# Fitting a two-helix minibinder to a DUF2087 protein

How does a binder cover a surface where oily side chains lie among charges and exposed backbone, and repay the cost of displacing water? That is the problem posed by this largely helical site on a DUF2087 domain-containing protein from Microbacteriaceae.

Target sequence: MENTHDTGDWRPLLAALANDDARSIYAQIVLGASPSLEPSKQATKRTGKALRLLLRAKLVVEEDGVFEAPADALLRALEAGAPARKTGVDRFLNDGRIVQYPAQPAEREELLRWVAGQTLADGETLDERDMTERLRRFHEDPAGLRRYLVDFALIERTRSGSEYRRATDARRSSPEDDSAI

Starting binder, 69 residues: SKEAEVRRVLRRSRRWHREAAAFVREVRRRAARSGGESRESALILVGLYRLEYEIISAELDKFLRRAPQ

In silico complex, binder last:
Amino acid sequence: MENTHDTGDWRPLLAALANDDARSIYAQIVLGASPSLEPSKQATKRTGKALRLLLRAKLVVEEDGVFEAPADALLRALEAGAPARKTGVDRFLNDGRIVQYPAQPAEREELLRWVAGQTLADGETLDERDMTERLRRFHEDPAGLRRYLVDFALIERTRSGSEYRRATDARRSSPEDDSAI
Amino acid sequence: SKEAEVRRVLRRSRRWHREAAAFVREVRRRAARSGGESRESALILVGLYRLEYEIISAELDKFLRRAPQ
């Protein structure tokens, strides 16, 4: 996979700012000092592409055939495509790894449930060595992570005691584990 | 009038520069709380935006050279 960053919604903003024509046209629109997006056969196509990039990034808006850069266009574009607006478990990860377990039990369970789903397919069983090896990508202490998954009833030891599997939904949802406090 | 146009262009430039400074600060603040690919994307974005900052400054200079005093 080529160095494709998952920037969330930042991709349109990056595409616009990486394009030389779009940067130049944006500057002209921002200042409003020159109406000339000077037309020629090739410039008309390049201008059209640049304007589409700027519109997609929300750096400009069009009204009645006139392009404007709103006074707060930069912050609006950032809010519309902000990759720092992490949701779900991504807010607990740094480079795919758990930095610190969330203190709130509901958030911790959310993270651990996601880890279990990334590590074991439904119906799959793994011995302890293979389980630990898979968990290593998420935390430098994979044995501790495995213990958390068992403690939250997200994985369970098989009857033989030698392997791990995904816990059933009934066991994963037990409220007595959360209400013991 | 020409004076009104100059005032409008200067107002737009000042507004944009304030927003640009706020934008860079916020992207860097978010990057500091991130790592890996998310942090790299934010740093690329700041670098590309600095090019735009220079282009807008150059366009303003061109406008002011053409405007009568």

All structures here are computed, and every verdict on binding is a prediction drawn from them, not a measurement. Each trial makes one swap in the current lead, initially the starting binder, and only improvements carry forward.

## The target's helical face

Problem: V27L enlarges a valine in the binder's first helix that only grazes target L78. Does predicted binding go up, go down or stay flat?

Solution: Up, and V27L joins the current lead. Leucine rests against target L75 and L78, probably because its extra reach suits these nonpolar neighbors. The pose also shifts, bringing binder W16 and F23 against target A71.

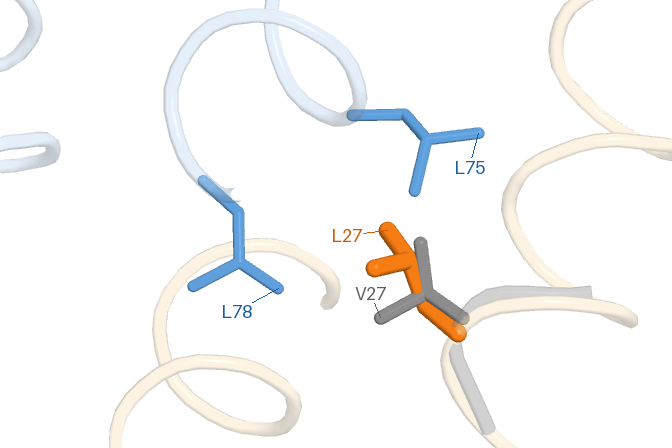
V27L beside target L75 and L78, with the old binder laid onto the new pose, the old side chain gray, the new one orange and target residues blue. The close-ups each come from a single predicted structure, whose polar contacts are dashed; only those that persist from model to model count as bonds in the text.

Problem: Binder I56, in the second helix, nestles against target Y26, A27, V30 and L31. Is any binding benefit predicted from I56Q?

Solution: None. It is a severe liability, and the binder can no longer be placed reliably. A polar amide likely gives up water here for little in return.

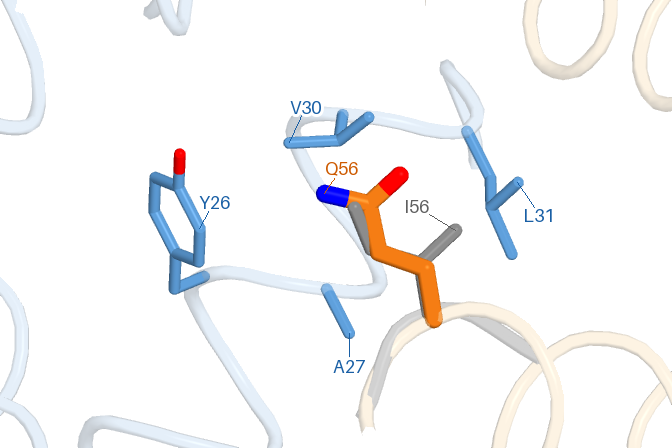
I56Q with target Y26, A27, V30 and L31.

Problem: Binder E52 touches target L17 and Y26, hydrogen-bonding to the latter. Would the design bind better or worse after E52M?

Solution: Neither; predicted binding is similar. Methionine trades that hydrogen bond for added contact with target L59 and L74, and the gains and costs may cancel.

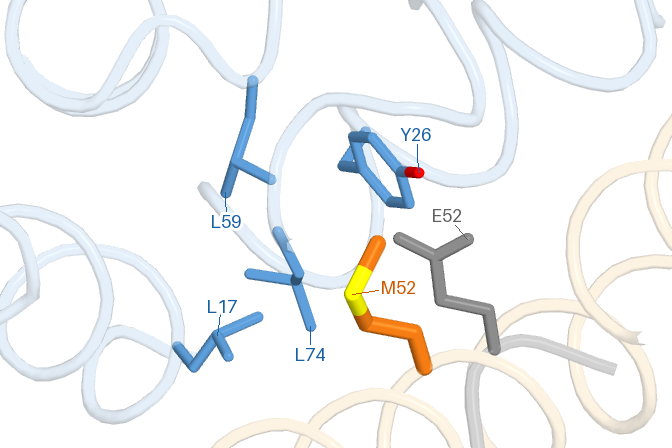
E52M with target L17, Y26, L59 and L74.

Problem: E52A shortens that same glutamate beside target L17 and Y26. Is predicted binding up, down or flat?

Solution: Up, so the current lead becomes V27L+E52A. Alanine merely brushes target Y26, while binder R12 gains a hydrogen bond to the backbone of target L31. Methionine also removes the charge and gains that bond, so alanine's advantage may be its small size.

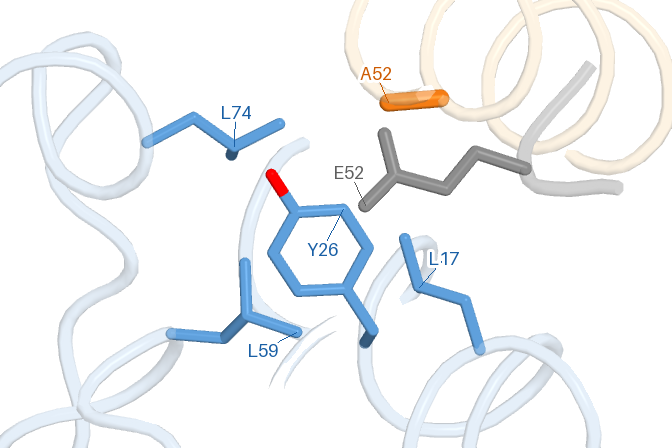
E52A with target L17, Y26, L59 and L74.

## The rim and the patch around target V30

Problem: Binder E5, early in the first helix, has no lasting target contact. Is any binding benefit expected from E5S?

Solution: No benefit, no harm. Serine finds no steady partner either, which probably explains the indifference.

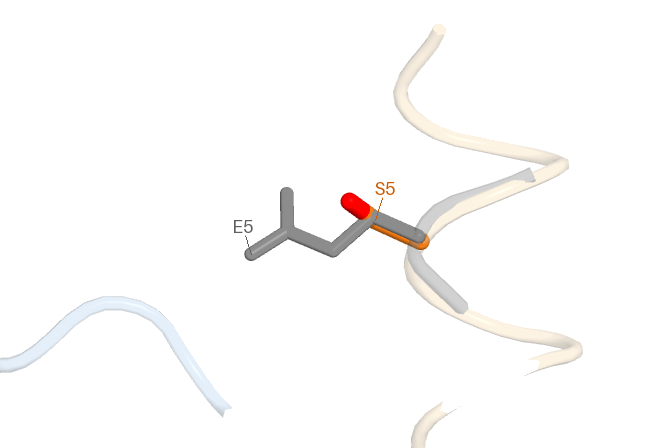
E5S, with the old binder laid onto the new pose and no target residue near enough to draw.

Problem: I56Y puts an aromatic ring where isoleucine meets target Y26, A27, V30 and L31. Would binding be better or worse?

Solution: Far worse, by prediction. Tyrosine keeps the other neighbors but loses target Y26. The pose shifts, parting binder L51 from target L17 and binder E59 from target L31. The ring seems too bulky for this spot.

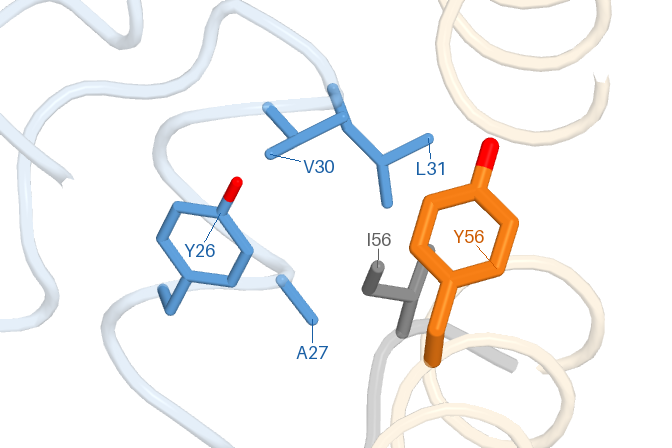
I56Y with target Y26, A27, V30 and L31.

Problem: Binder E37, near the start of the second helix, shares a backbone-to-backbone hydrogen bond with target G117. Does E37A send predicted binding up or down, or leave it flat?

Solution: Flat. Alanine holds no steady target contact, suggesting that the lost bond contributes little.

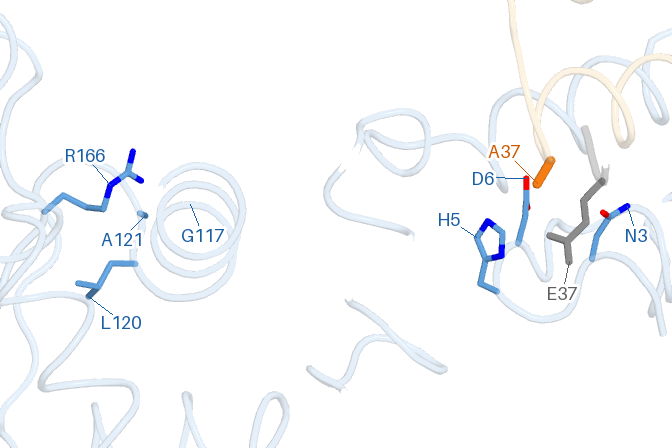
E37A with nearby target residues, including D6, G117, L120 and A121.

Problem: E37V places a branched, nonpolar side chain at that same contact with target G117. Any predicted binding benefit?

Solution: Neither benefit nor harm. The pose shifts, and valine just skims target T7 and R85. Together with the alanine result, this suggests a tolerant position.

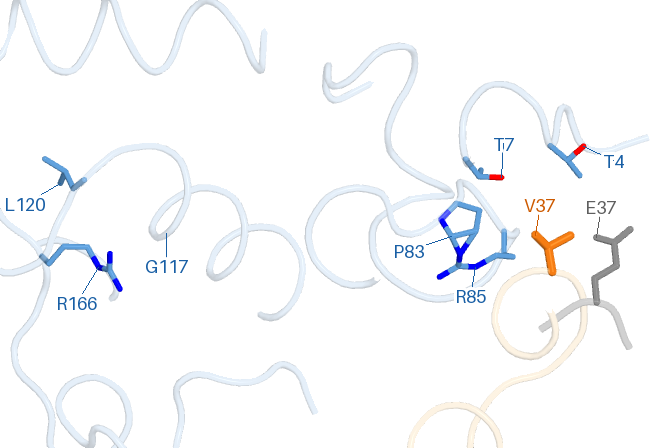
E37V with nearby target residues, including T7, R85 and G117.

Problem: I56V trims a carbon from the isoleucine facing target Y26, A27, V30 and L31. Would the design bind better or worse?

Solution: Neither; binding is expected to be similar, and the current lead keeps isoleucine. Valine loses target Y26 but retains the rest, apparently preserving enough of the compact, nonpolar shape.

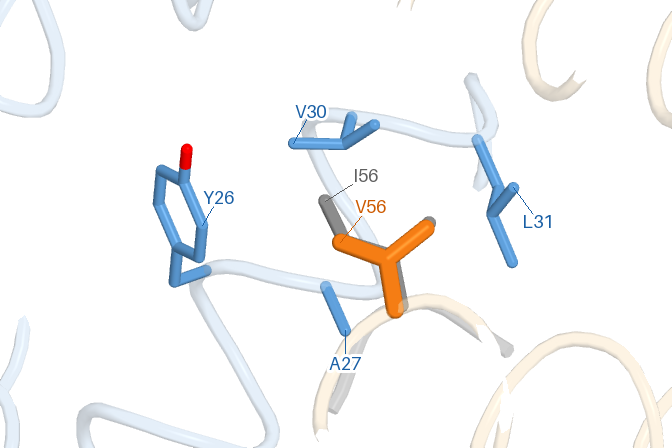
I56V with target Y26, A27, V30 and L31.

Problem: Binder R33, late in the first helix, has no consistent target partner. Is predicted binding up, down or flat with R33Y?

Solution: Flat. Tyrosine also fails to engage the target, so exchanging a charge for a ring probably matters little here.

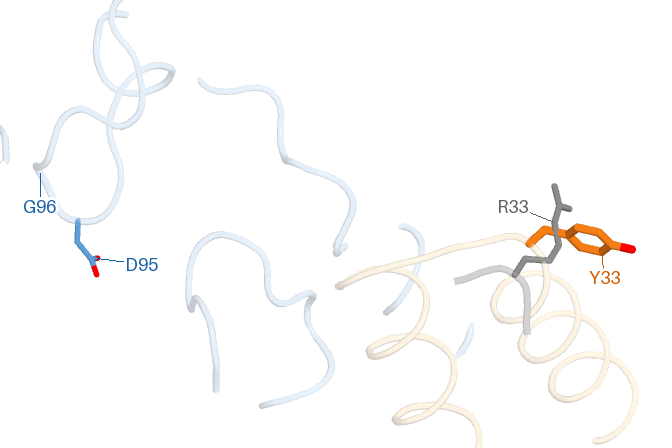
R33Y with target D95 and G96.

## Around target A71 and L74

Problem: Binder Y49 lies against target A71 and L74 and hydrogen-bonds to that alanine's backbone. Any binding benefit from Y49H?

Solution: None; it is a predicted liability. Histidine touches target L74 but loses A71 and the hydrogen bond, and binder L48 slips off target L74. The smaller ring probably cannot reach as far as tyrosine's hydroxyl.

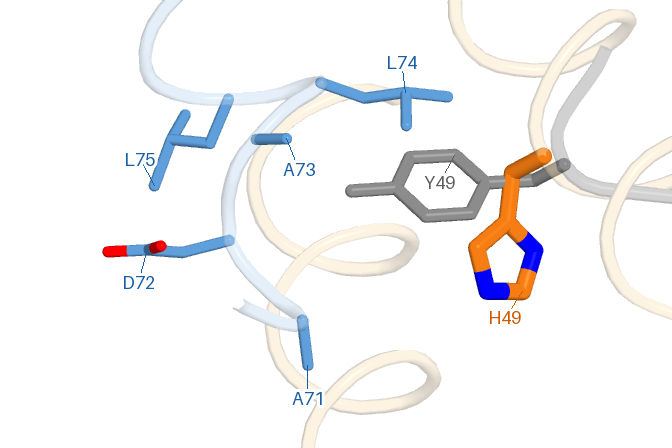
Y49H with target A71, D72, A73, L74 and L75.

Problem: Binder W16, in the first helix, spans target V30 and A71. Would binding be better or worse after W16N?

Solution: Worse, as modelled. Asparagine reaches only target V30, and binder L48 and L51 lose target L13 and L17, respectively. A small amide seems unable to replace the broad ring as a bridge.

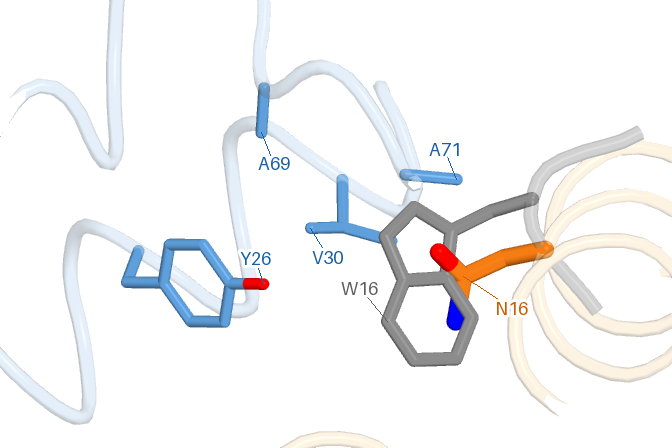
W16N with target Y26, V30, A69 and A71.

Problem: Binder L48 sits against target L13, L14 and L74. Up, down or flat: how does L48I affect predicted binding?

Solution: Flat. Isoleucine meets the same leucines, so this oily patch appears to accept either branching pattern.

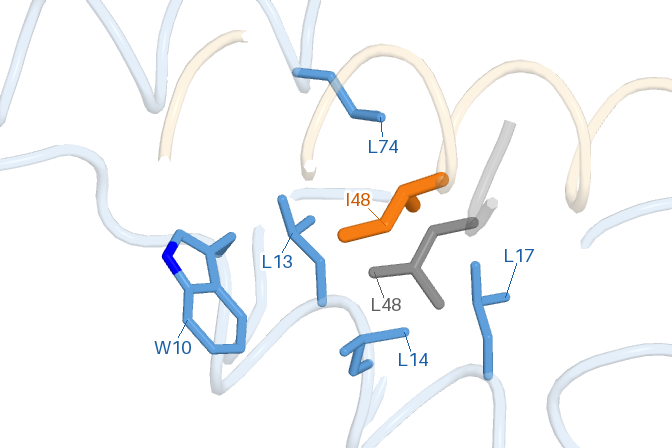
L48I with target W10, L13, L14, L17 and L74.

Problem: Y49E substitutes an acid for the tyrosine that contacts target L74 and bonds to the backbone of target A71. Is any binding benefit expected?

Solution: None. It is a liability. Glutamate retains only target L74, which binder L48 again loses. A carboxylate cannot donate a hydrogen bond, and both swaps here suggest that tyrosine's ring and hydroxyl suit the site.

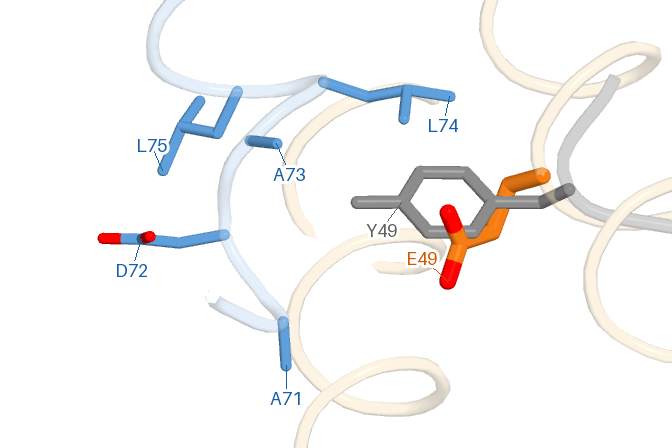
Y49E with target A71, D72, A73, L74 and L75.

## The binder's turn and second helix

Problem: Binder A32, approaching the turn between the helices, makes no stable target contact. Would the design bind better or worse after A32D?

Solution: Neither; computed binding is similar. Aspartate makes only glancing contact with target R137, probably too little for their opposite charges to help.

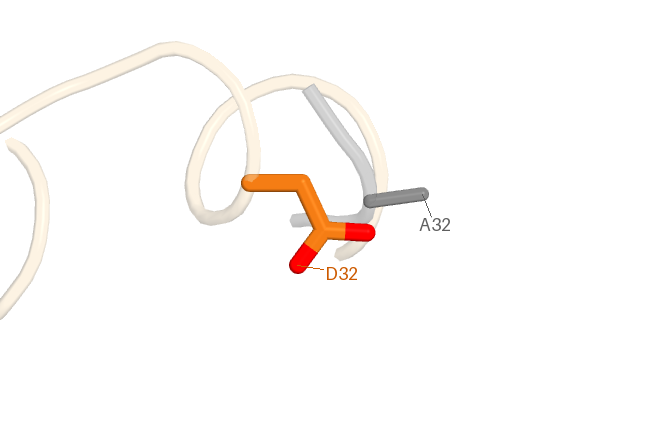
A32D, with no target residue close enough to draw.

Problem: I56W puts the largest side chain where isoleucine contacts target Y26, A27, V30 and L31. Is predicted binding up, down or flat?

Solution: Sharply down, with no dependable bound arrangement. As with tyrosine, bulk is the likely trouble, so being hydrophobic does not seem to be enough.

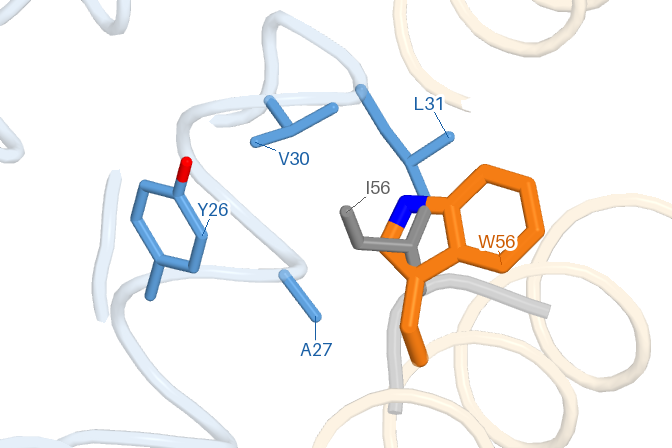
I56W with target Y26, A27, V30 and L31.

Problem: Binder S38, early in the second helix, lightly touches target G117 and Q118. Any binding benefit from S38Y?

Solution: Yes, a predicted benefit, and S38Y joins the current lead. Tyrosine settles against target L78, plausibly covering nonpolar surface beyond serine's reach. Binder L27 also regains contact with that leucine, but it does so in neutral and poorer variants too.

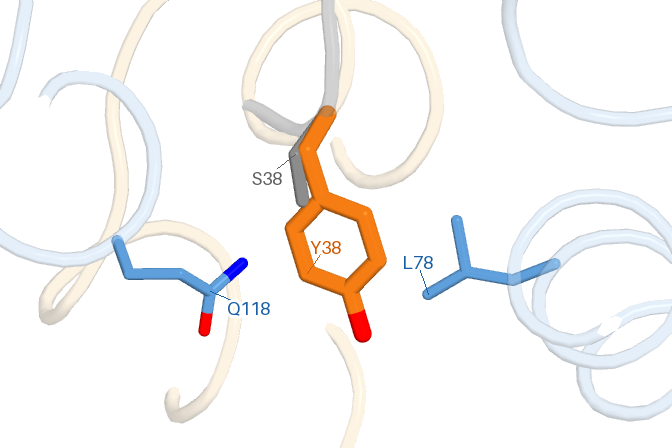
S38Y with target L78 and Q118, the old binder laid onto the new pose.

## The whole interface

The best design overall is V27L+E52A+S38Y. It is predicted to bind far better than the start, and its interface is modelled with confidence.

Final sequence: SKEAEVRRVLRRSRRWHREAAAFVRELRRRAARSGGEYRESALILVGLYRLAYEIISAELDKFLRRAPQ

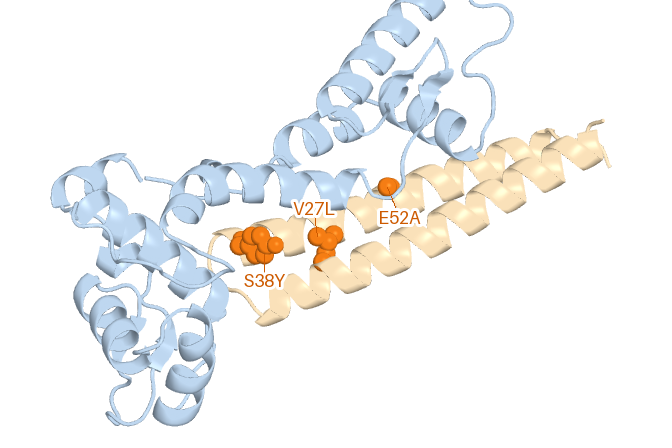
The final complex, with the target pale blue, the binder pale orange and side chains that differ from the start as orange spheres.

What does this target want? The predictions favor a compact, branched, nonpolar residue at binder position 56, either isoleucine or valine, facing target A27, V30 and L31. They favor tryptophan at binder position 16 to span target V30 and A71, and tyrosine at binder position 49 to reach that alanine's backbone. Around target L78, they prefer the longer reach of binder L27 and Y38. Binder position 52 does best with alanine among the residues tried, while 48 accepts leucine or isoleucine.

Binder R12 and E59 add hydrogen bonds in the model, and binder R30 pairs with target E79, though no trial tests their worth. Swaps at binder positions 5, 32, 33 and 37 make little predicted difference. The predictions argue most strongly against a polar amide or a large ring at binder position 56, and also against replacing binder W16 or Y49 with smaller polar side chains.